# Mutating a nanobody against ribosome-binding factor A

The surface covered by the nanobody was a mostly helical part of ribosome-binding factor A from Balneolaceae. One helix presented a run of aromatic and aliphatic side chains, and nearby lay a short stretch of strand and a second helix bearing acidic residues.

Target sequence: MSIRTERLGAVIQEDLGKIIQKSYQSSGSFITVTKVEVTPDLLIAKVHLSVYAPGKDEDAIFDHLQEKKASIRKDLAQKIRHQVRRIPELLFINDQTAEYVEKMENLFQEIRREREERHGDEEQ

Starting nanobody sequence: EVQLVESGGGLVQPGRSLTLSCAASGFTLSDYINGWYRQAPGKQRELVAAIDGGRTAYADSVKGRFTISRDNAKNSIYLQMNSLRPEDTALYYCAAFDRSRYRLYWGQGTQVTVSS

In silico complex, binder last:
Amino acid sequence: MSIRTERLGAVIQEDLGKIIQKSYQSSGSFITVTKVEVTPDLLIAKVHLSVYAPGKDEDAIFDHLQEKKASIRKDLAQKIRHQVRRIPELLFINDQTAEYVEKMENLFQEIRREREERHGDEEQ
Amino acid sequence: EVQLVESGGGLVQPGRSLTLSCAASGFTLSDYINGWYRQAPGKQRELVAAIDGGRTAYADSVKGRFTISRDNAKNSIYLQMNSLRPEDTALYYCAAFDRSRYRLYWGQGTQVTVSS
């Protein structure tokens, strides 16, 4: 959206990629930060993750990473604290499930938009 | 242990009705976004209907024919399928999404076959 949120997103993606690779991979898995989207108020970073672990429970690996989120955010803060006034909260998004979840959310959003268009017409 | 168990699938003639049920255990369905997906042979799994609190939403292909509902006392959701068509033939999955953990749970699926 804005250059500022895109720039912060790119910094966070690069630094989280290094942090996760160095300290938060599990044996036999490959966890990648595929995208970081920062909200316009700069308070939340949506961290898209891909988990590749053939023969293992990828959902459990993602859940374990969720349990480490506070530690990961602390490590991120040490790398970027001089670039931001406040470190955003991290929301981890699992890419493998995101397509299905986005369809749910889009369906609700599409209905709201259609209702708003109908109600606008009816106000005439 | 989170579990979703679908039931109610079967073979039905076009134009008839069928009700699918999904019972949850190990968690409270109303805390999550719930939905029904379906997958026809050779196709991707597609969203059919969803319920989140008091809101319901439907795919265009089933609007006016299918109704999703939830019974909190039974910790169950339902899909009422009316005016069934051969194109509705698919394996139907119950799903629940935990937004806080970003986890999507699936049932095993129940087969619906619409054929003369």

The structures and all effects on binding came from structure prediction, so they are presumably fair estimates, but none was measured. Residues are numbered sequentially along each chain, without an antibody numbering scheme. Each variant was made from, and compared with, the best design so far.

## 1. Tyr102→Asp

Mutating Tyr102 in the binder's CDR3 to Asp decreased predicted affinity sharply. The tyrosine had rested against target Phe62, Ile93, Asn94 and Ala98, whereas the variant could not be placed reliably. A small, charged side chain was probably a poor substitute for a ring in this largely nonpolar spot. The starting design was kept.

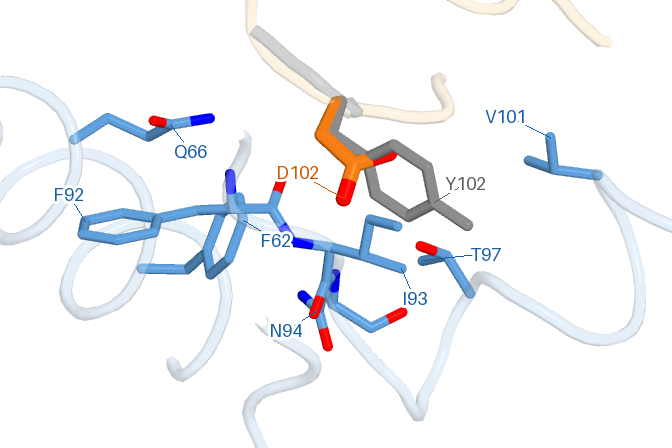
Tyr102→Asp overlaid on the earlier pose near target Phe62, Ile93 and Asn94, with the old side chain gray, the new one orange and target residues blue. Throughout, dashed lines are the polar contacts of just the one model drawn; the description keeps to bonds found in a majority of the models.

## 2. Ala57→Leu

Predicted affinity increased with Ala57→Leu in CDR2. Alanine had touched target Leu107 and Phe108, and leucine also reached Lys103 and Met104 on that helix. Elsewhere, binder Ala50 gained target Met104 and binder Tyr102 gained target Thr97, while binder Leu47 lost target Leu107. Either the longer reach or these adjustments may have helped. This became the best design so far.

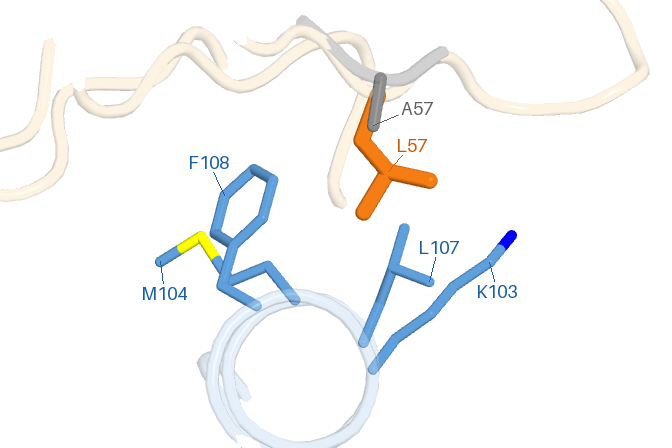
Ala57→Leu beside target Lys103, Met104, Leu107 and Phe108, with the old binder overlaid on the new pose.

## 3. Asp52→Glu

Asp52→Glu, also in CDR2, left predicted affinity essentially unchanged. Both acids lay against target Phe108, so the site seemed to have room for an extra methylene. A new salt bridge between binder Arg101 and target Asp63 brought no evident benefit, and Asp52 stayed.

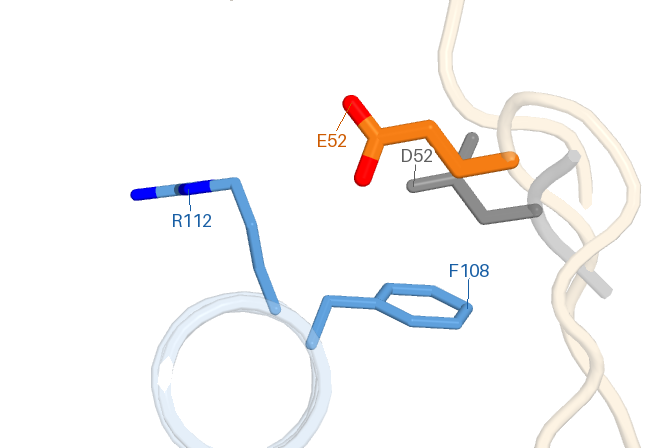
Asp52→Glu near target Phe108 and Arg112.

## 4. Tyr102→Trp

A large decrease in predicted affinity followed Tyr102→Trp in CDR3. Tryptophan still met target Ile93, Asn94, Thr97, Val101 and Glu105, but it lost the tyrosine's contacts with target Phe62 and Ala98 and its hydrogen bond to Glu105. Being aromatic was apparently not enough, perhaps because the bulkier indole could not settle into the same space. The binder kept Tyr102.

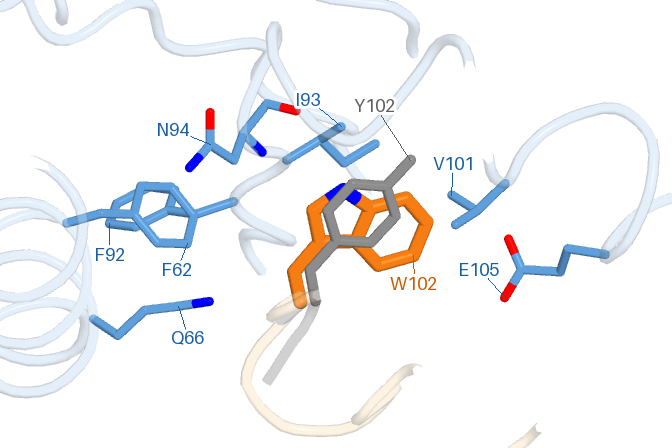
Tyr102→Trp among target Phe62, Ile93, Asn94, Val101 and Glu105.

## 5. Leu57→Asp

With Leu57→Asp in CDR2, predicted affinity held about level. Leucine had spanned target Lys103, Met104, Leu107 and Phe108, while aspartate touched only Leu107. The contacts did not explain this tolerance, which cautioned against crediting the earlier gain to hydrophobic burial alone. Leu57 was carried forward.

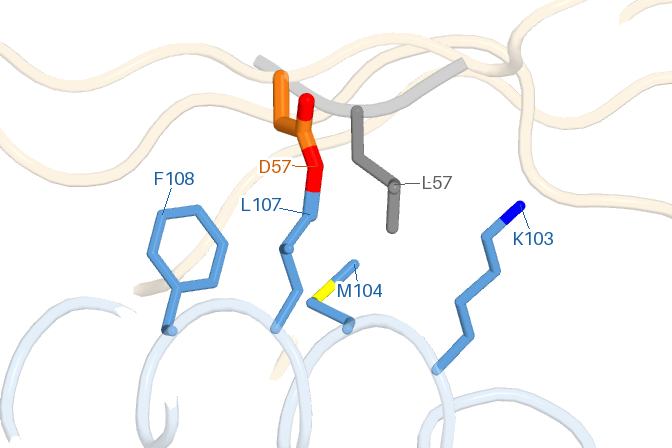
Leu57→Asp facing target Lys103, Met104, Leu107 and Phe108.

## 6. Arg103→Asn

Predicted affinity decreased steeply when Arg103 in CDR3 became Asn. Arginine had formed salt bridges with target Asp59 and Asp63, and no dependable binding arrangement emerged for the variant. A short, neutral amide presumably lacked both the reach and the charge to engage those acids. The mutation was dropped.

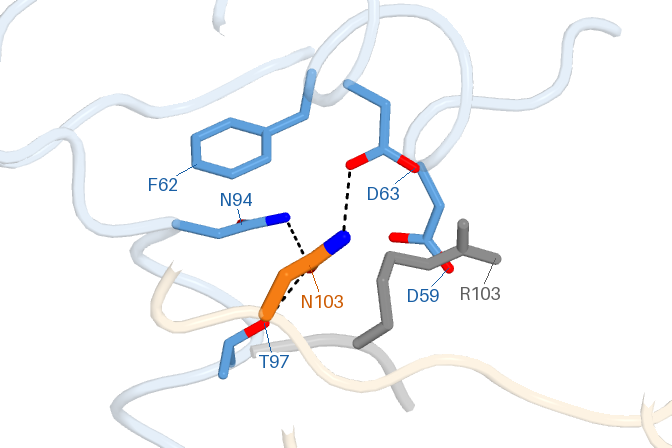
Arg103→Asn near target Asp59, Phe62 and Asp63.

## 7. Arg99→Trp

The CDR3 mutation Arg99→Trp made no appreciable difference to predicted affinity. Arginine had only grazed target Glu105 and Phe108, and tryptophan leaned on Glu105. The position appeared peripheral, with little to gain from laying a large ring against a charged side chain. Arg99 was retained.

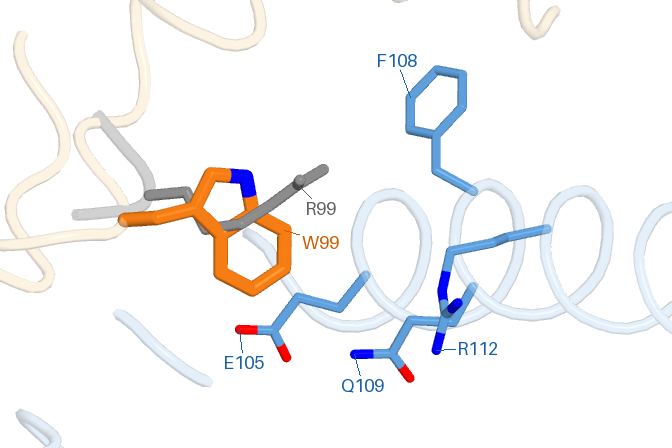
Arg99→Trp alongside target Glu105, Phe108, Gln109 and Arg112.

## 8. Arg103→Ile

Replacing binder Arg103 with Ile greatly decreased predicted affinity. Isoleucine touched target Asp63, but the salt bridges to Asp59 and Asp63 were gone. A branched hydrocarbon offers carboxylates neither charge nor hydrogen bonds, which likely accounted for the loss. The arginine stayed.

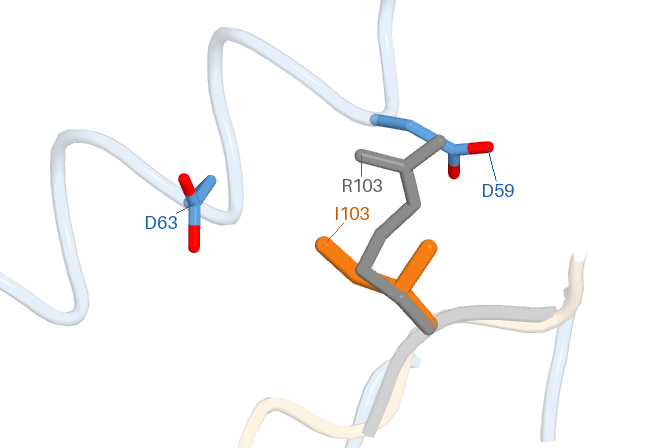
Arg103→Ile opposite target Asp59 and Asp63.

## 9. Asp52→Val

Asp52→Val in CDR2 produced a large decrease in predicted affinity. Valine added target Leu107 and Ile111 to the existing Phe108 contact, and the binder shifted. Its Gly53 backbone gained a hydrogen bond to target Arg115, its Arg55 a salt bridge to target Glu114, and its Leu47 a contact with target Lys103.

Meanwhile, binder Ala50 lost target Met104, and binder Tyr102 lost target Asn94 and Thr97. The new contacts around CDR2 may have come at the expense of the fit of CDR3. Asp52 was kept.

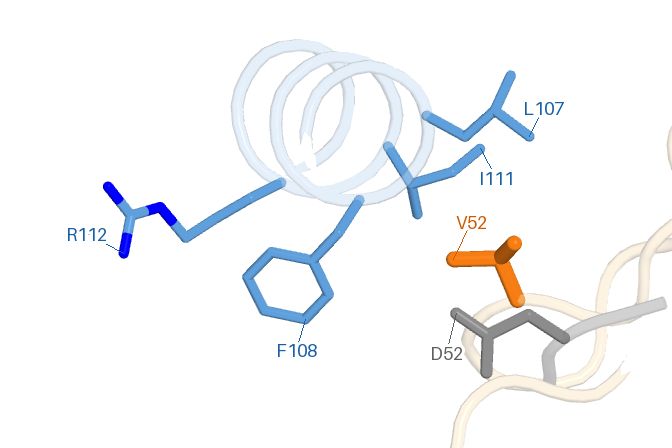
Asp52→Val beside target Leu107, Phe108, Ile111 and Arg112.

## 10. Arg103→His

Predicted affinity decreased with His in place of binder Arg103. Histidine stayed against target Asp59 and hydrogen-bonded to Asp63, while binder Arg101 picked up a salt bridge to that same Asp63. These polar contacts may have partly replaced the original salt bridges, making the loss milder than with Asn or Ile. The variant was not adopted.

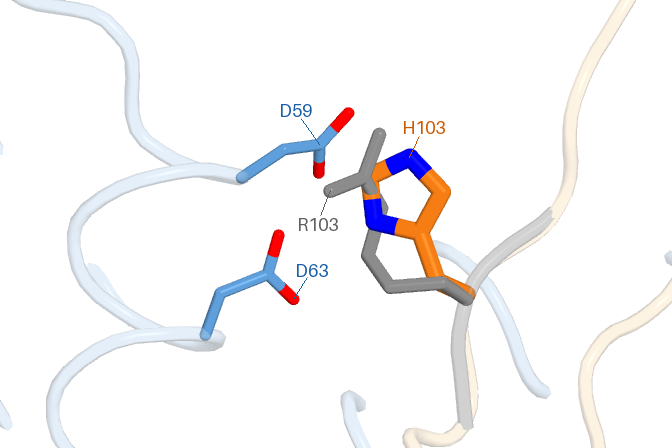
Arg103→His next to target Asp59 and Asp63.

## 11. Arg103→Lys

Exchanging binder Arg103 for Lys decreased predicted affinity. Lysine preserved the positive charge and the salt bridge to target Asp63, but no longer engaged Asp59. Arginine's broad guanidinium group seemed better able to span the two acids than a single amino group, and it remained in place.

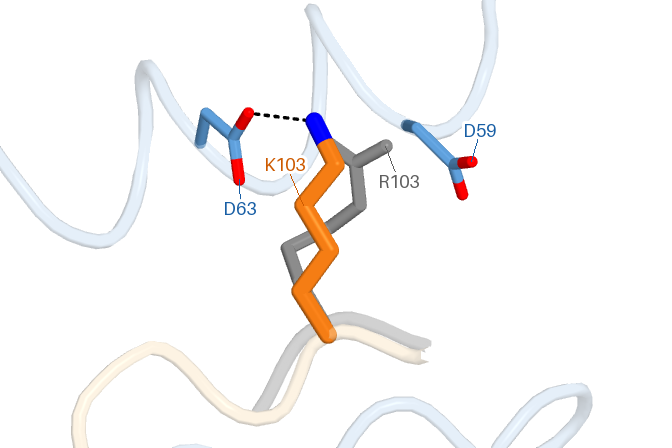
Arg103→Lys with target Asp59 and Asp63.

## 12. Tyr102→Leu

The CDR3 variant Tyr102→Leu showed a steep decrease in predicted affinity. Tyrosine had nestled among target Phe62, Ile93, Asn94, Thr97, Ala98 and Val101 and hydrogen-bonded to Glu105, whereas leucine gave no convincing complex. Taken with Asp and Trp, this suggested that the site depended on tyrosine's shape, and possibly its hydroxyl, beyond simple hydrophobicity. Tyr102 stayed.

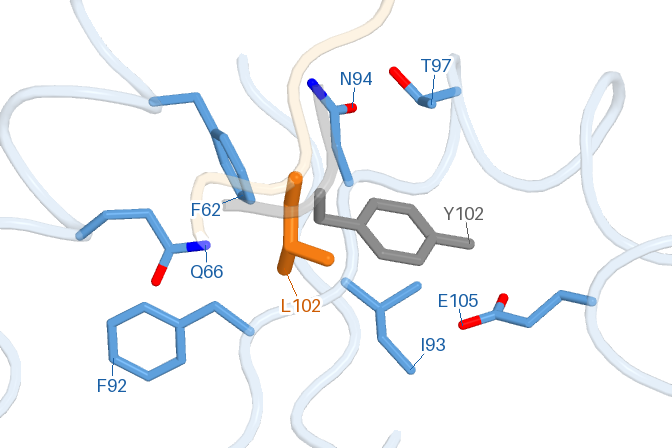
Tyr102→Leu overlaid on the earlier pose, among target Phe62, Ile93, Asn94, Thr97 and Glu105.

## 13. Arg55→Val

Changing Arg55 in CDR2 to Val increased predicted affinity. Both side chains contacted target Phe108 and Ile111, but arginine had also held a positive charge close to target Arg112 and Arg115. Valine probably relieved that repulsion while preserving the nonpolar contacts. This variant, carrying Val55 and Leu57, became the best design so far.

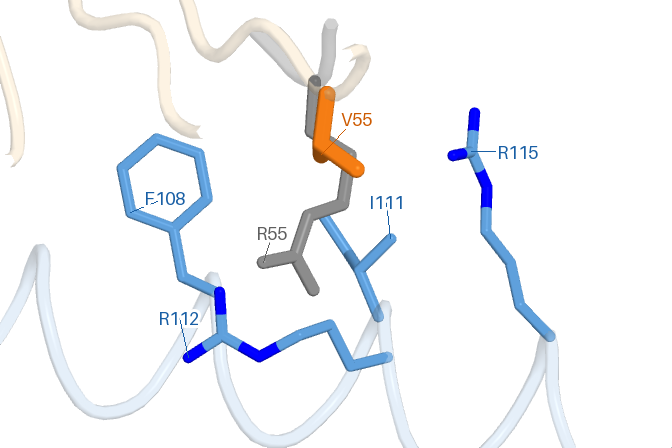
Arg55→Val near target Phe108, Ile111, Arg112 and Arg115.

## 14. Arg103→Asn

Tried with Val55 now in the binder, Arg103→Asn again decreased predicted affinity sharply. The salt bridges to target Asp59 and Asp63 gave way to a glancing contact with Asp63, and binder Tyr102 lost target Phe62. The change in CDR2 evidently had not made this CDR3 arginine dispensable, and it was retained.

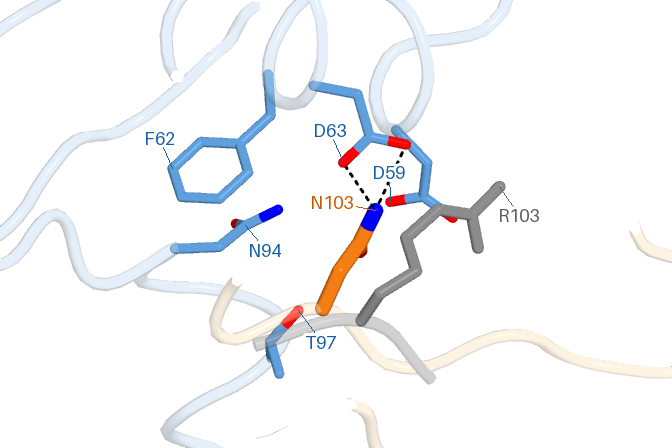
Arg103→Asn with target Asp59, Phe62, Asp63, Asn94 and Thr97.

## 15. Arg103→Trp

Putting Trp in place of binder Arg103 led to a large decrease in predicted affinity. Where arginine had paired with target Asp59 and Asp63, the variant's placement was too uncertain to interpret. A bulky, uncharged ring was presumably ill suited to the acidic patch. The mutation was discarded.

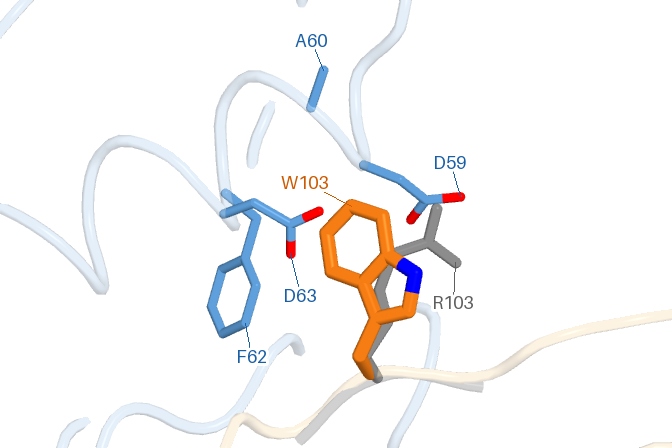
Arg103→Trp overlaid on the earlier pose, near target Asp59, Ala60, Phe62 and Asp63.

## 16. Ile33→Val

Predicted affinity stayed about the same after Ile33→Val in CDR1. Valine, one carbon smaller, maintained the contacts with target Met104 and Phe108, so isoleucine's extra methyl group seemed to contribute little. Ile33 was kept.

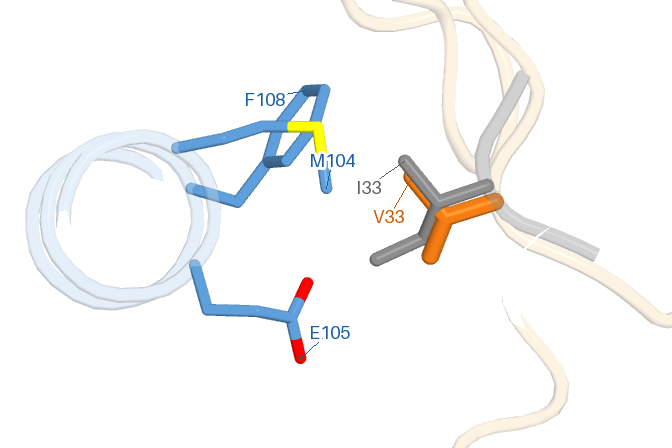
Ile33→Val against target Met104, Glu105 and Phe108.

## 17. Ile33→Met

Ile33→Met in CDR1 had no clear effect on predicted affinity. The longer, flexible methionine reached target Val101 and Glu105 as well as Met104 and Phe108. Binder Phe97 gained target Thr97 and binder Arg103 settled against target Asp63, but binder Tyr102 lost target Val101. The gains and the loss may have offset each other, and isoleucine remained.

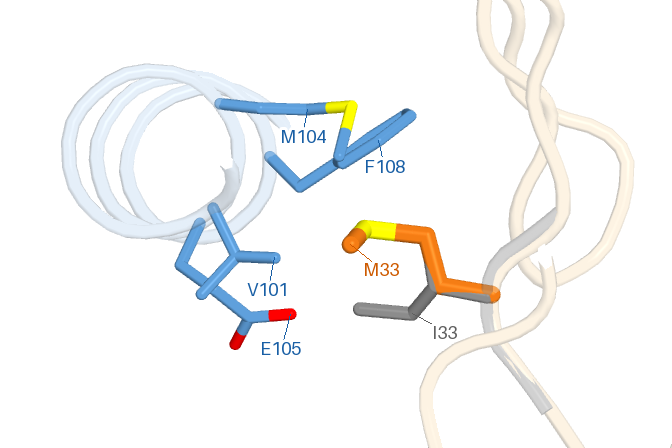
Ile33→Met beside target Val101, Met104, Glu105 and Phe108.

## 18. Val55→Glu

Val55→Glu in CDR2 left predicted affinity roughly where it was. Glutamate retained target Phe108 and Ile111 and formed salt bridges with target Arg112 and Arg115. Binder Phe97 gained target Thr97, while binder Tyr102 lost target Val101. Surface salt bridges often barely repay the cost of shedding water, which might explain why removing the positive charge had helped but adding a negative one did not. Val55 was carried forward.

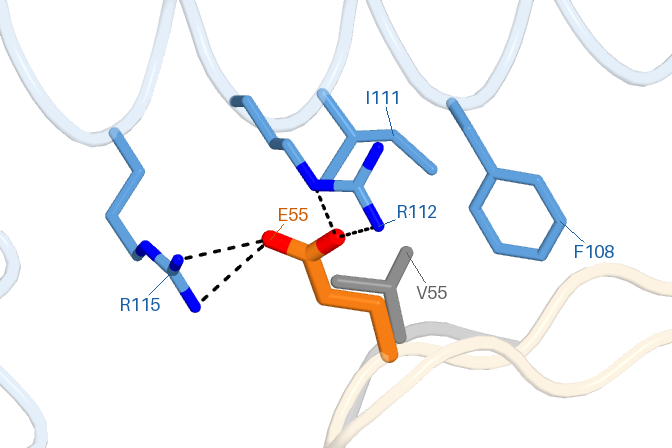
Val55→Glu facing target Phe108, Ile111, Arg112 and Arg115.

## 19. Phe97→Leu

Predicted affinity decreased greatly with Phe97→Leu in CDR3. Phenylalanine had touched target Val101, and leucine also met target Tyr100 and Met104. However, the hydrogen bond from binder Tyr37 moved from the backbone of target Tyr100 to its side chain. Binder Ala50 lost target Met104, and the backbone of binder Arg101 lost its hydrogen bond to target Gln66. The ring may therefore have supported the surrounding interface, and Phe97 was kept.

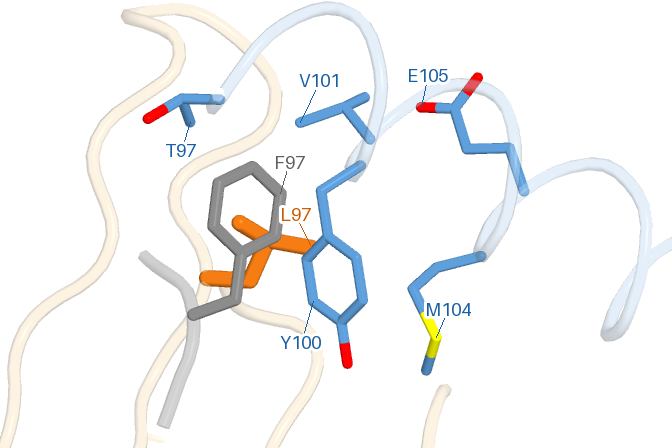
Phe97→Leu near target Thr97, Tyr100, Val101 and Met104.

## The final design

The best design overall carried Arg55→Val/Ala57→Leu. Its predicted affinity showed a large increase over the starting nanobody, and its interface was modelled with moderate confidence.

Final nanobody sequence: EVQLVESGGGLVQPGRSLTLSCAASGFTLSDYINGWYRQAPGKQRELVAAIDGGVTLYADSVKGRFTISRDNAKNSIYLQMNSLRPEDTALYYCAAFDRSRYRLYWGQGTQVTVSS

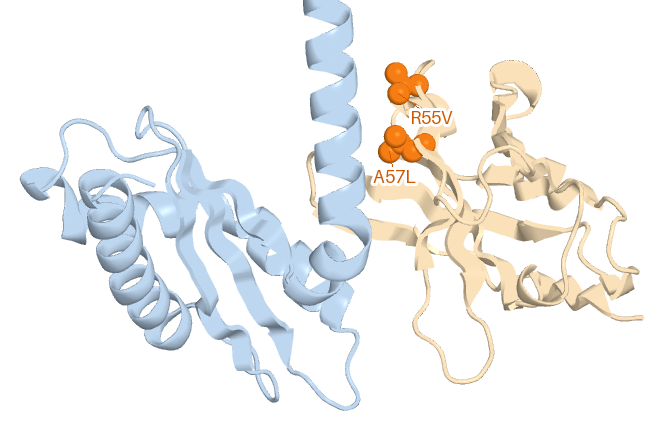
The whole final complex, with the target pale blue, the binder pale orange and the side chains from Arg55→Val/Ala57→Leu as orange spheres.

## What this target wants from a binder

The predictions favored a CDR3 with tyrosine at 102, fitted among target Phe62, Ile93 and Asn94, and arginine at 103, bridging target Asp59 and Asp63. Every replacement tried at either position decreased predicted affinity, even conservative ones. Phenylalanine was also strongly preferred to leucine at binder position 97. Framework residues Tyr37, Arg45 and Trp106 gathered around target Tyr100, although their importance was not tested.

Along the target helix bearing Met104, Leu107 and Phe108, the predictions favored leucine over alanine at binder position 57, with aspartate doing about as well as leucine. They favored valine or glutamate at binder position 55 and an acidic side chain at 52. Binder position 33 accepted each nonpolar residue tried, and 99 accepted arginine or tryptophan.

The features to avoid were a positive charge near target Arg112 and Arg115, the loss of arginine opposite the acidic pair, and mutations that added local contacts while disturbing the rest of the modelled interface, as Asp52→Val and Phe97→Leu did.